Q: Which residue stands out at this site on the DUF3168 domain-containing protein?

A: A phenylalanine in one of the target's loops, beside the strands that a helical, 79-residue minibinder lies across. The structures, and every effect on binding described here, are computed predictions rather than measurements.

Q: The target sequence is: MVDPNVLADLLLAKLRSLPDIGARVYDGLVPERVPEAGGYIRPYIAFHAGLAADLPGERDLTGLVDVTVADWSPQTTVVGPDARICRIAAQQVTAALTNLPIGGGWLMPDPDAFRVTRPLPDTQATPARAYLPLQWRLITN

The starting binder is: SIEEFIRFLSRDEDLQGFADMLQFIIENHDMTEEEKRELMDIMAERLRKAGGRSLSVNEFFQLTQQLQALIRRARRRRQ

The predicted pose of the binder on its target:
């Protein structure tokens, strides 16, 4: 089993390699003030590394897993100054992470999580912004 | 009912994303009526605390932790 901290570091490195938005990837703690241009926030990613969790039932049902494998399910929340830019940035992140080889497996959108299909507003922040949380799951053999 | 709650949320453009999210959950996870009520109560409480309009990124992350715990419990019940 790969150390969840190593997995988190690998995923952070991949996110930080992305053009433009990679300069603004925050591991858990987002600064009170994020970079702005012309009164609009610059797009950023709030990264929440998952902790090890119980194995999903389907892995137990296959009988092919000979150890308790942690179900690593990180969240990458893409934030933009408005819904359109947020969607564009989220598509970039989705393209980069879907099928990403990592830790002896690969990432996929988490089929067993909730799904957010449109950017959500954060009208209480200054400046206002929109965000799109993306859920991931590590798939292993 | 959660269906009435989803319709209520759908009336507000800013809350449509939450309505869509709740609809996805009830369509893709086999939930009892009690679990659906818990789902509604979690969302309603989070929105009430946020003033009924939007959730910040941090508030939404906290919501996702509650939702994932509920979804995980519903999956274990089926096993």
């Amino acid at each position: 089993m790969v150390d969840p901290n190593v997995l988190a570091d690998l995923l952070l490195a991949k996110l930080r390699s992305l053009p433009d938005i990679g300069a603004r990837v925050y591991d858990g703690l987002v600064p009170e003030r994020v970079p702005e241009a012309g009164g609009y926030i610059r797009p950023y990613i709030a990264f929440h590394a998952g902790l090890a969790a119980d194995l999903p039932g389907e892995r137990d049902l296959t009988g092919l897993v000979d150890v308790t494998v942690a179900d690593w399910s990180p969240q990458t929340t893409v934030v933009g100054p408005d819904a359109r830019i947020c969607r564009i940035a989220a598509q970039q992140v989705t393209a980069a992470l879907t099928n990403l080889p990592i830790g002896g497996g690969w990432l996929m959108p988490d089929p067993d999580a909730f799904r957010v299909t449109r950017p959500l507003p954060d009208t209480q922040a200054t400046p206002a912004r929109a965000y799109l949380p993306l859920q991931w799951r590590l798939i292993t053999n | 009912s959660i269906e009435e709650f989803i319709r209520f949320l759908s009336r507000d453009e800013d809350l449509q994303g939450f309505a869509d999210m709740l609809q996805f959950i009830i369509e893709n996870h086999d939930m009892t009526e009690e679990e659906k009520r818990e789902l509604m109560d979690i969302m309603a409480e989070r929105l009430r605390k946020a003033g009924g309009r939007s959730l910040s990124v941090n508030e939404f992350f906290q919501l996702t932790q509650q939702l994932q715990a509920l979804i995980r419990r519903a999956r274990r019940r089926r096993q």

Each mutant is compared with the parent sequence, the best binder so far. What comes of the binder edits Val57→Leu and Phe60→Tyr?

A: Predicted affinity falls sharply. In helix 4, Leu57 keeps valine's contacts with target Thr77 and Tyr131. Phe60 nestles among target Phe114, Val116, Leu120, Tyr131 and Pro133, whereas tyrosine loses Phe114. Its hydroxyl may suit this greasy patch poorly, though the two edits cannot be separated.

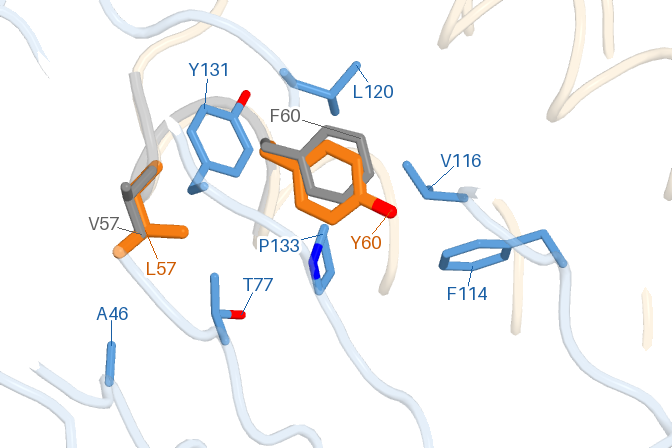
Phe60→Tyr and Val57→Leu near target Thr77, Phe114 and Tyr131, with old side chains gray, new ones orange and target residues blue. Dashes in these pictures mark polar contacts in a single prediction; the text counts only contacts that most of the models share.

Q: What about Phe24→Ile, Ile25→Glu and Phe60→Met?

A: This mutant scores about level with the parent sequence, which stays. In helix 2, Ile24 trades target Phe114 and Arg115 for Thr117, while Glu25 still touches Phe114 and adds a hydrogen bond to the Arg115 backbone. Met60 gives up target Phe114 and Val116 but remains nonpolar. Gains and losses may cancel.

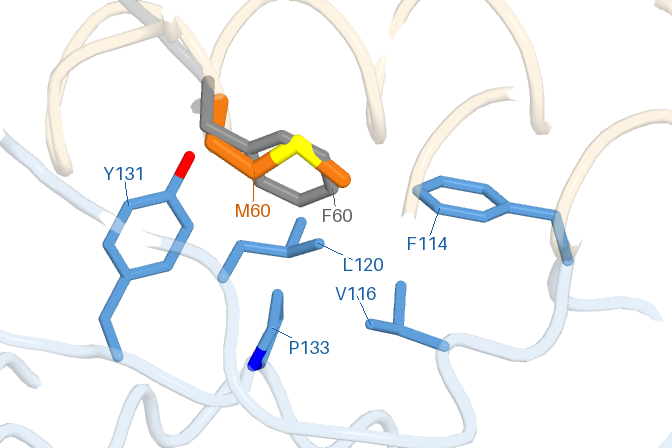
Phe60→Met among target Phe114, Val116, Leu120, Tyr131 and Pro133.

Q: And Ser56→Gly with Ile71→Lys?

A: Predicted affinity hardly moves, so neither is kept. Loop position 56 only grazes the target either way. Lys71 hydrogen-bonds to the backbone of target Asp112, which isoleucine merely brushed, but binder Phe24 and Ile25 lose target Phe114.

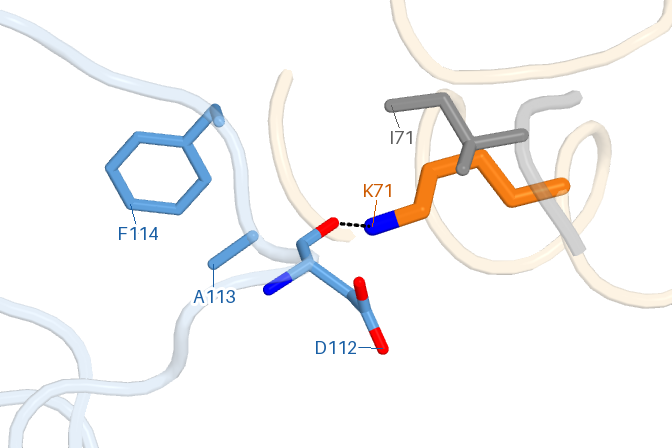
Ile71→Lys beside target Asp112, Ala113 and Phe114.

Q: How does Ser56→Leu fare with Phe60→Tyr?

A: It scores far below the parent sequence. Leu56 gains contact with target Gln124, while Tyr60 leaves target Phe114 and Val116 and meets Gln75. Methionine lost the same neighbours in a mutant that held level, so the hydroxyl is a likelier cause than lost packing alone.

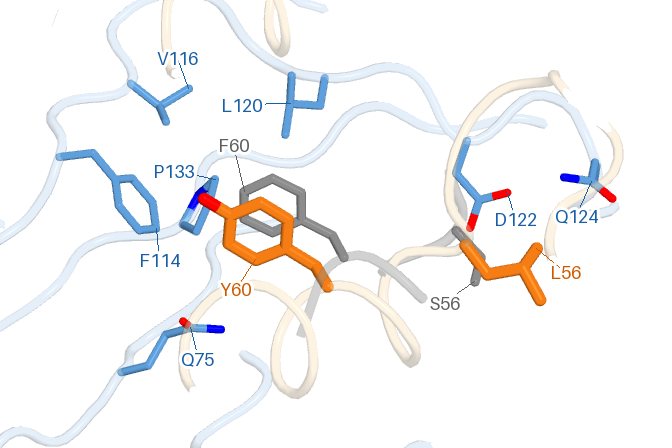
Phe60→Tyr and Ser56→Leu with target Gln75, Phe114, Val116 and Gln124.

Q: What do Asp20→Glu and Ala74→Val do?

A: Predicted affinity rises, and this becomes the parent sequence. Glu20 keeps aspartate's salt bridge to target Arg118, packs against that arginine and hydrogen-bonds to target Thr117. Binder Gln16 also gains a hydrogen bond to Arg118. Glutamate's longer reach is a plausible cause, although position 74, which makes no lasting target contact, could contribute indirectly.

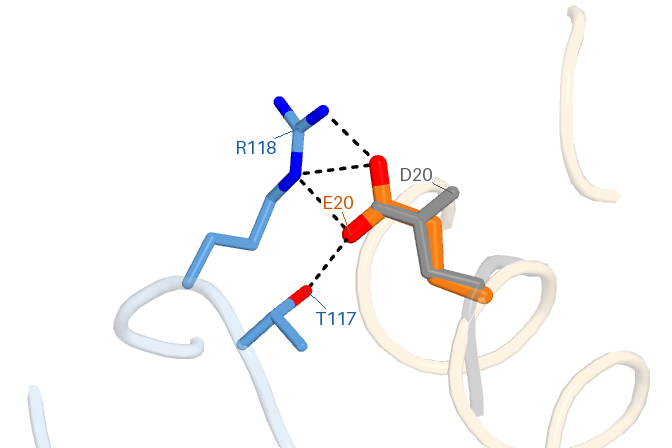
Asp20→Glu beside target Thr117 and Arg118.

Q: What happens with Phe61→Leu, Thr64→Gln and Ile71→Val?

A: The mutant scores below its parent sequence. Leu61 still rests on target His48, and Gln64 keeps threonine's contacts with target Gln75 and Phe114. Val71 loses isoleucine's faint touch, and binder Phe60 slips off target Phe114. Helix 4 may sit less snugly, but no single edit can be blamed.

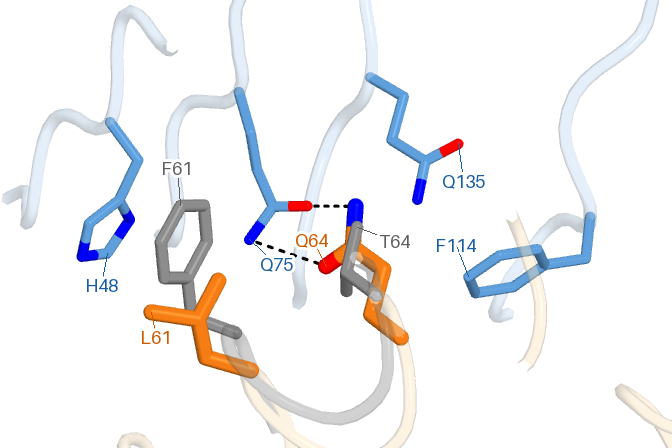
Thr64→Gln and Phe61→Leu near target His48, Gln75 and Phe114.

Q: And Phe18→Arg, Leu55→Tyr and Arg72→Met?

A: Predicted affinity falls. Arg18, in helix 2, abandons target Leu120, a nonpolar partner better suited to phenylalanine. Tyr55 preserves the loop's backbone hydrogen bond to target Tyr131. Met72 finds target Leu51, Asp71 and Ser73 where arginine had no regular partner, apparently too little to compensate.

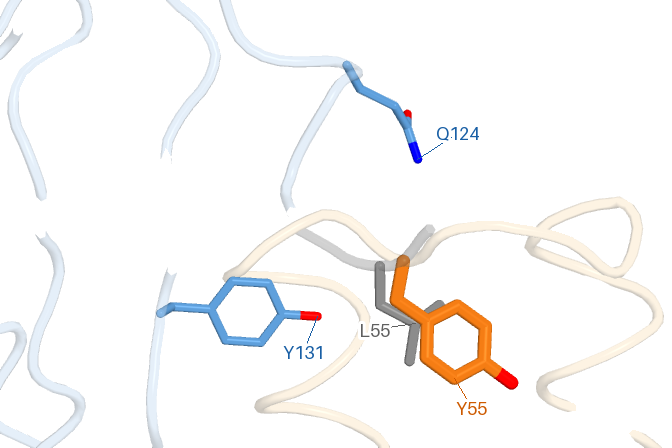
Leu55→Tyr near target Gln124 and Tyr131.

Q: What of Phe60→Tyr with Leu67→Gln?

A: There is a large fall in predicted affinity. Tyr60 loses target Phe114 and Val116, Gln67 gives up leucine's contact with Phe114, and binder Glu20 loses its salt bridge. Both edits add polarity to the face of helix 4 covering that ring, which probably hurts.

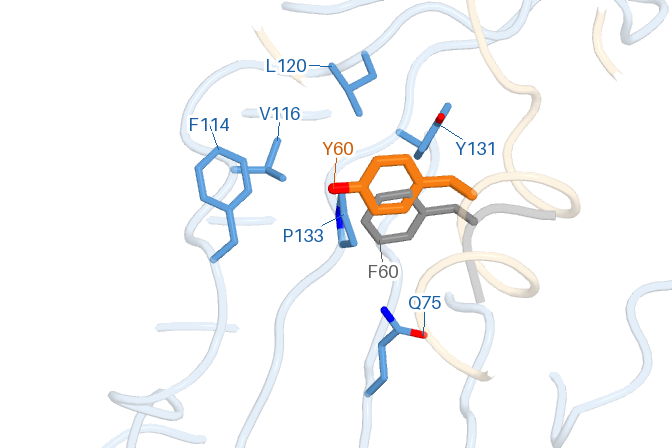
Phe60→Tyr near target Phe114, Val116, Leu120 and Tyr131.

Q: How do Gln16→Glu and Met21→Glu compare?

A: They score far below the parent sequence. Glu16 loses the hydrogen bond to target Arg118, despite its complementary charge. Met21 lay against target Phe114 and Val116; glutamate keeps Phe114 but swaps Val116 for Arg115, bonding to its backbone. A carboxylate on this nonpolar surface is likely costly.

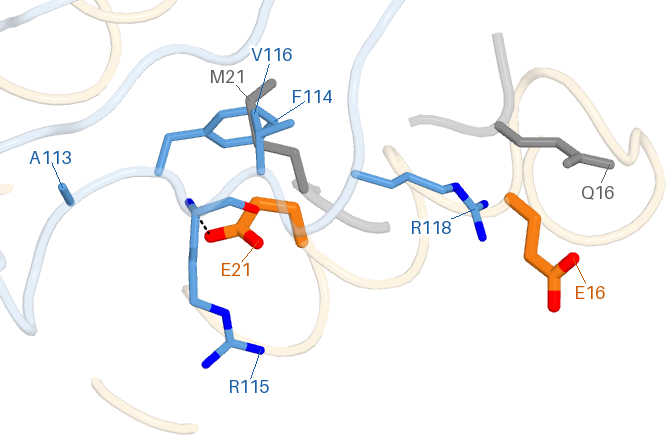
Met21→Glu and Gln16→Glu near target Phe114, Arg115, Val116 and Arg118.

Q: What about Arg53→Glu, Phe61→Met and Thr64→Phe?

A: Predicted affinity falls. Loop position 53 only skims the target with either charge, and Met61 keeps target His48. Phe64 touches target Gln75, Phe114 and Gln135 but cannot make threonine's hydrogen bond to Gln75. Since glutamine kept that bond in a mutant that also fell, bulk may matter here.

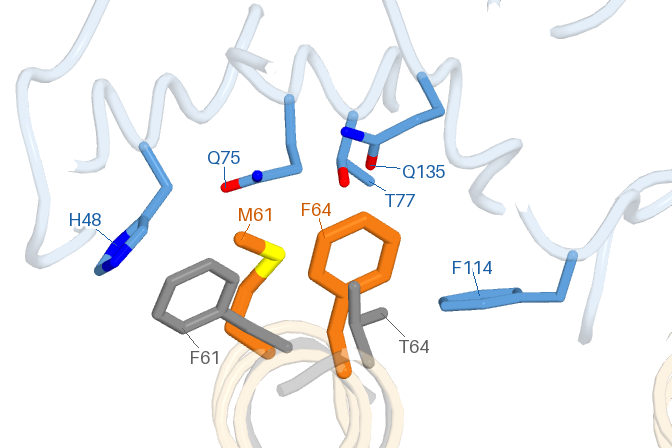
Thr64→Phe and Phe61→Met near target His48, Gln75, Phe114 and Gln135.

Q: And Glu20→Pro, Phe61→Met and Arg72→His?

A: This combination scores far below the parent sequence. Pro20 forfeits glutamate's bonds to target Thr117 and Arg118, and proline may also distort helix 2. That seems to outweigh Met61 adding target Ala46 to His48, and His72 reaching target Ala53 and hydrogen-bonding to Asp71.

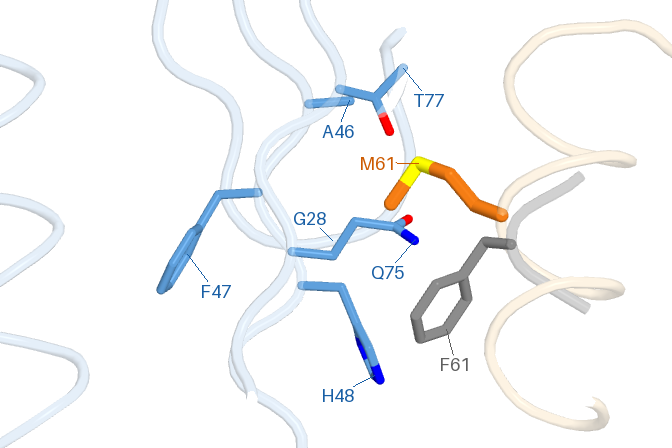
Phe61→Met near target Ala46 and His48.

Q: What follows from Phe18→Arg with Arg53→Ile?

A: A fall in predicted affinity. The binder shifts on the target, Arg18 loses target Leu120, and Ile53 loses arginine's slight touch on target Thr123 and Gln124. Both Arg18 mutants also shed binder Asp14's contact with target Pro121 and Gln16's bond to Arg118, suggesting that Phe18 helps seat helix 2.

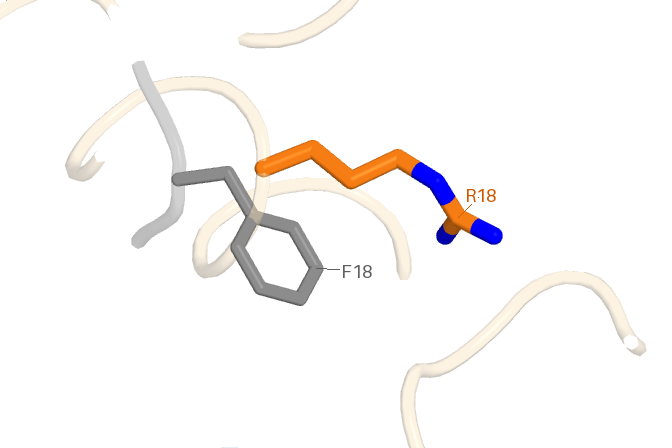
Phe18→Arg, with the old binder laid onto the new pose and no target residue close enough to draw.

Q: What about Asp14→Ala, Met21→Asp and Arg75→Lys?

A: Predicted affinity falls steeply. Ala14 loses target Pro121, and Asp21 keeps target Phe114 but not Val116. Lys75, in helix 4, retains the salt bridge to target Asp112 with less packing, and still faces the like charge of target Arg137. As with Glu21, an acid replacing methionine is a likely contributor.

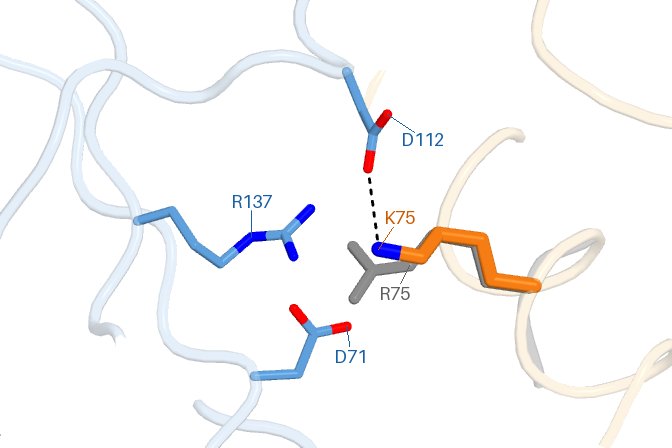
Arg75→Lys near target Asp71, Asp112 and Arg137, with the old binder laid onto the new pose.

Q: And Asp14→Phe, His29→Gln and Phe60→Tyr?

A: The mutant scores below the parent sequence. Phe14 keeps target Pro121. Gln29, in a loop, holds histidine's hydrogen bond to the target Asp112 backbone but loses its packing. Tyr60 again loses target Phe114, and is the edit shared with three earlier declines.

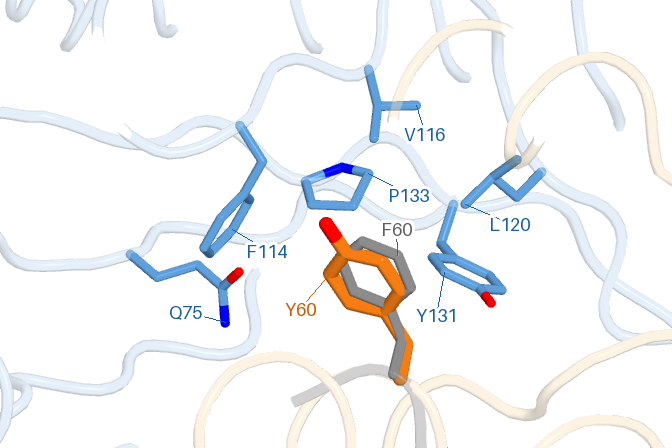
Phe60→Tyr beside target Phe114, Val116, Tyr131 and Pro133.

Q: What do Asp14→Asn and Arg72→Lys change?

A: Predicted affinity holds steady, and the parent sequence stays. Asn14 touches target Pro121 as aspartate did, so the charge seems dispensable. Lys72 only brushes target Ala53, adding little at a position that had no regular contact.

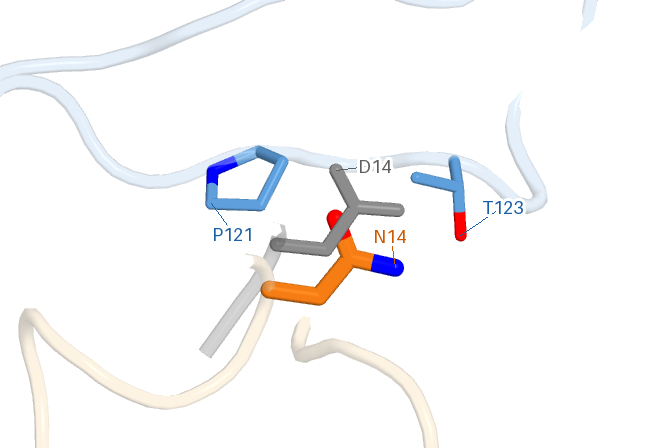
Asp14→Asn near target Pro121 and Thr123.

Q: How about Arg72→Tyr and Gln79→Lys?

A: Together they score below the parent sequence. Both gain contacts where there were none, Tyr72 with target Leu55 and the terminal Lys79 with target Gly57, while binder Leu67 loses target Phe114. These contacts do not clearly explain the fall.

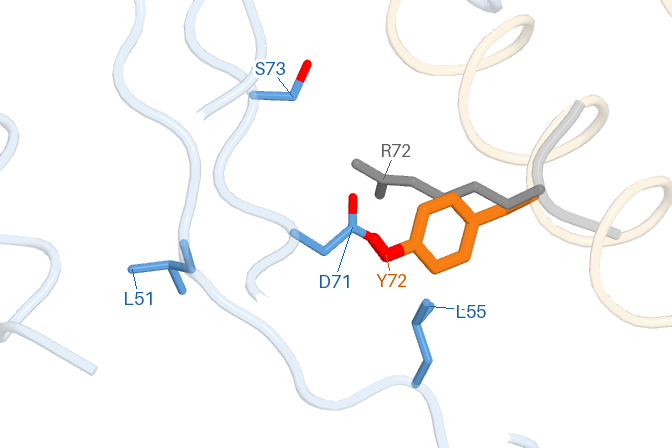
Arg72→Tyr near target Leu51, Leu55, Asp71 and Ser73.

Q: And Ser54→Ala with Ile71→Leu?

A: Predicted affinity rises, and both edits enter the parent sequence. Ala54, in the loop, gives up serine's hydrogen bonds to target Thr123 but keeps Pro121 and the backbone bond to Gln124. Leu71 packs against target Phe114, which isoleucine only grazed. Binder Val57 gains a backbone bond to target Asp122, and binder Glu59 bonds to Gln124. Better coverage of the ring, a resettled loop or both may be responsible.

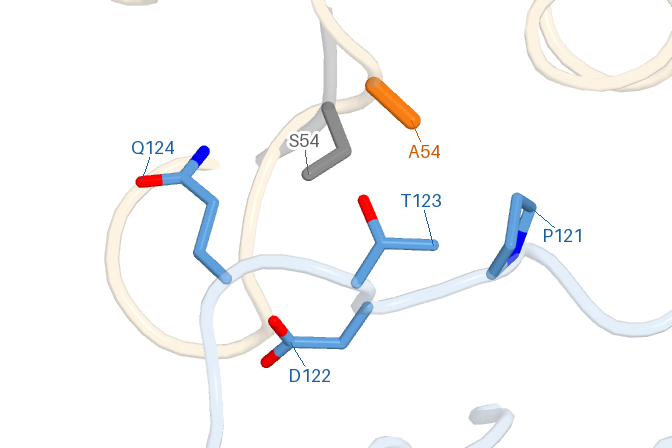
Ser54→Ala beside target Pro121, Asp122, Thr123 and Gln124.

Q: What comes of Val57→Ile, Thr64→Ser and Gln68→Met?

A: This mutant scores above the parent sequence and replaces it. Ile57 keeps target Asp122 and Tyr131 and extends to Val79 and Arg129. Ser64 stays against target Phe114 and restores a hydrogen bond to Gln75. Met68 exchanges a hydrogen bond to target Gln135 for packing against Ala113, Phe114 and Gln135. Fuller nonpolar contact probably helps, though no edit is isolated.

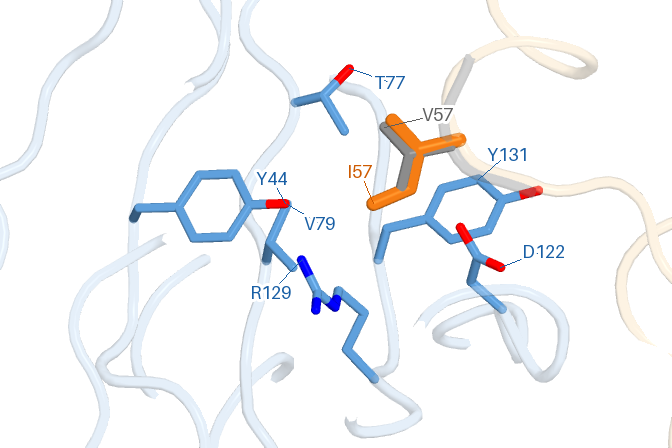
Val57→Ile among target Val79, Asp122, Arg129 and Tyr131.

Q: Which design is best overall?

A: That one, with a confidently modelled interface and predicted affinity far above the start. It carries Asp20→Glu, Ser54→Ala, Val57→Ile, Thr64→Ser, Gln68→Met, Ile71→Leu and Ala74→Val.

Its sequence is: SIEEFIRFLSRDEDLQGFAEMLQFIIENHDMTEEEKRELMDIMAERLRKAGGRALSINEFFQLSQQLMALLRRVRRRRQ

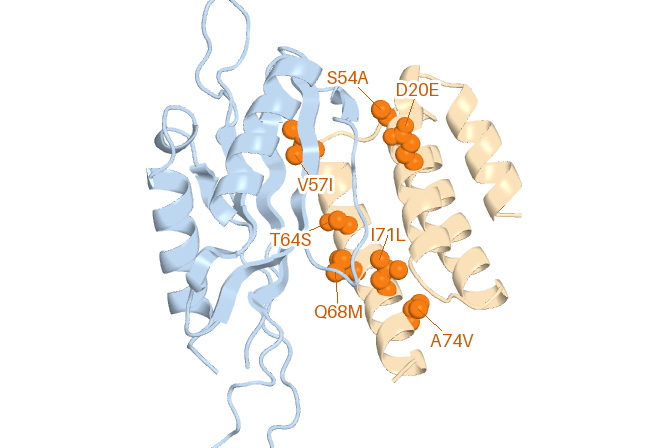
The final complex, with the target pale blue, the binder pale orange and side chains that differ from the start as orange spheres.

Q: What does this target want from a binder?

A: The predictions favor surrounding target Phe114 with nonpolar side chains: binder Met21, Phe60, Leu67, Met68 and Leu71, with Phe24 and Ile25 appearing more adaptable. They favor binder Phe18 on target Leu120, Phe61 on His48, Ile57 between Val79 and Tyr131, and a small hydroxyl-bearing residue at 64 facing Gln75. Around the edge, binder Glu20 pairs with target Arg118, binder Arg75 with target Asp112, and the binder's loop backbone with target Tyr131.

Although edits always came in groups, the predictions argue against tyrosine at binder position 60, acids at 21, arginine at 18, proline at 20 and bulk at 64. Extra contacts from position 72 bring no predicted gain in the combinations tried.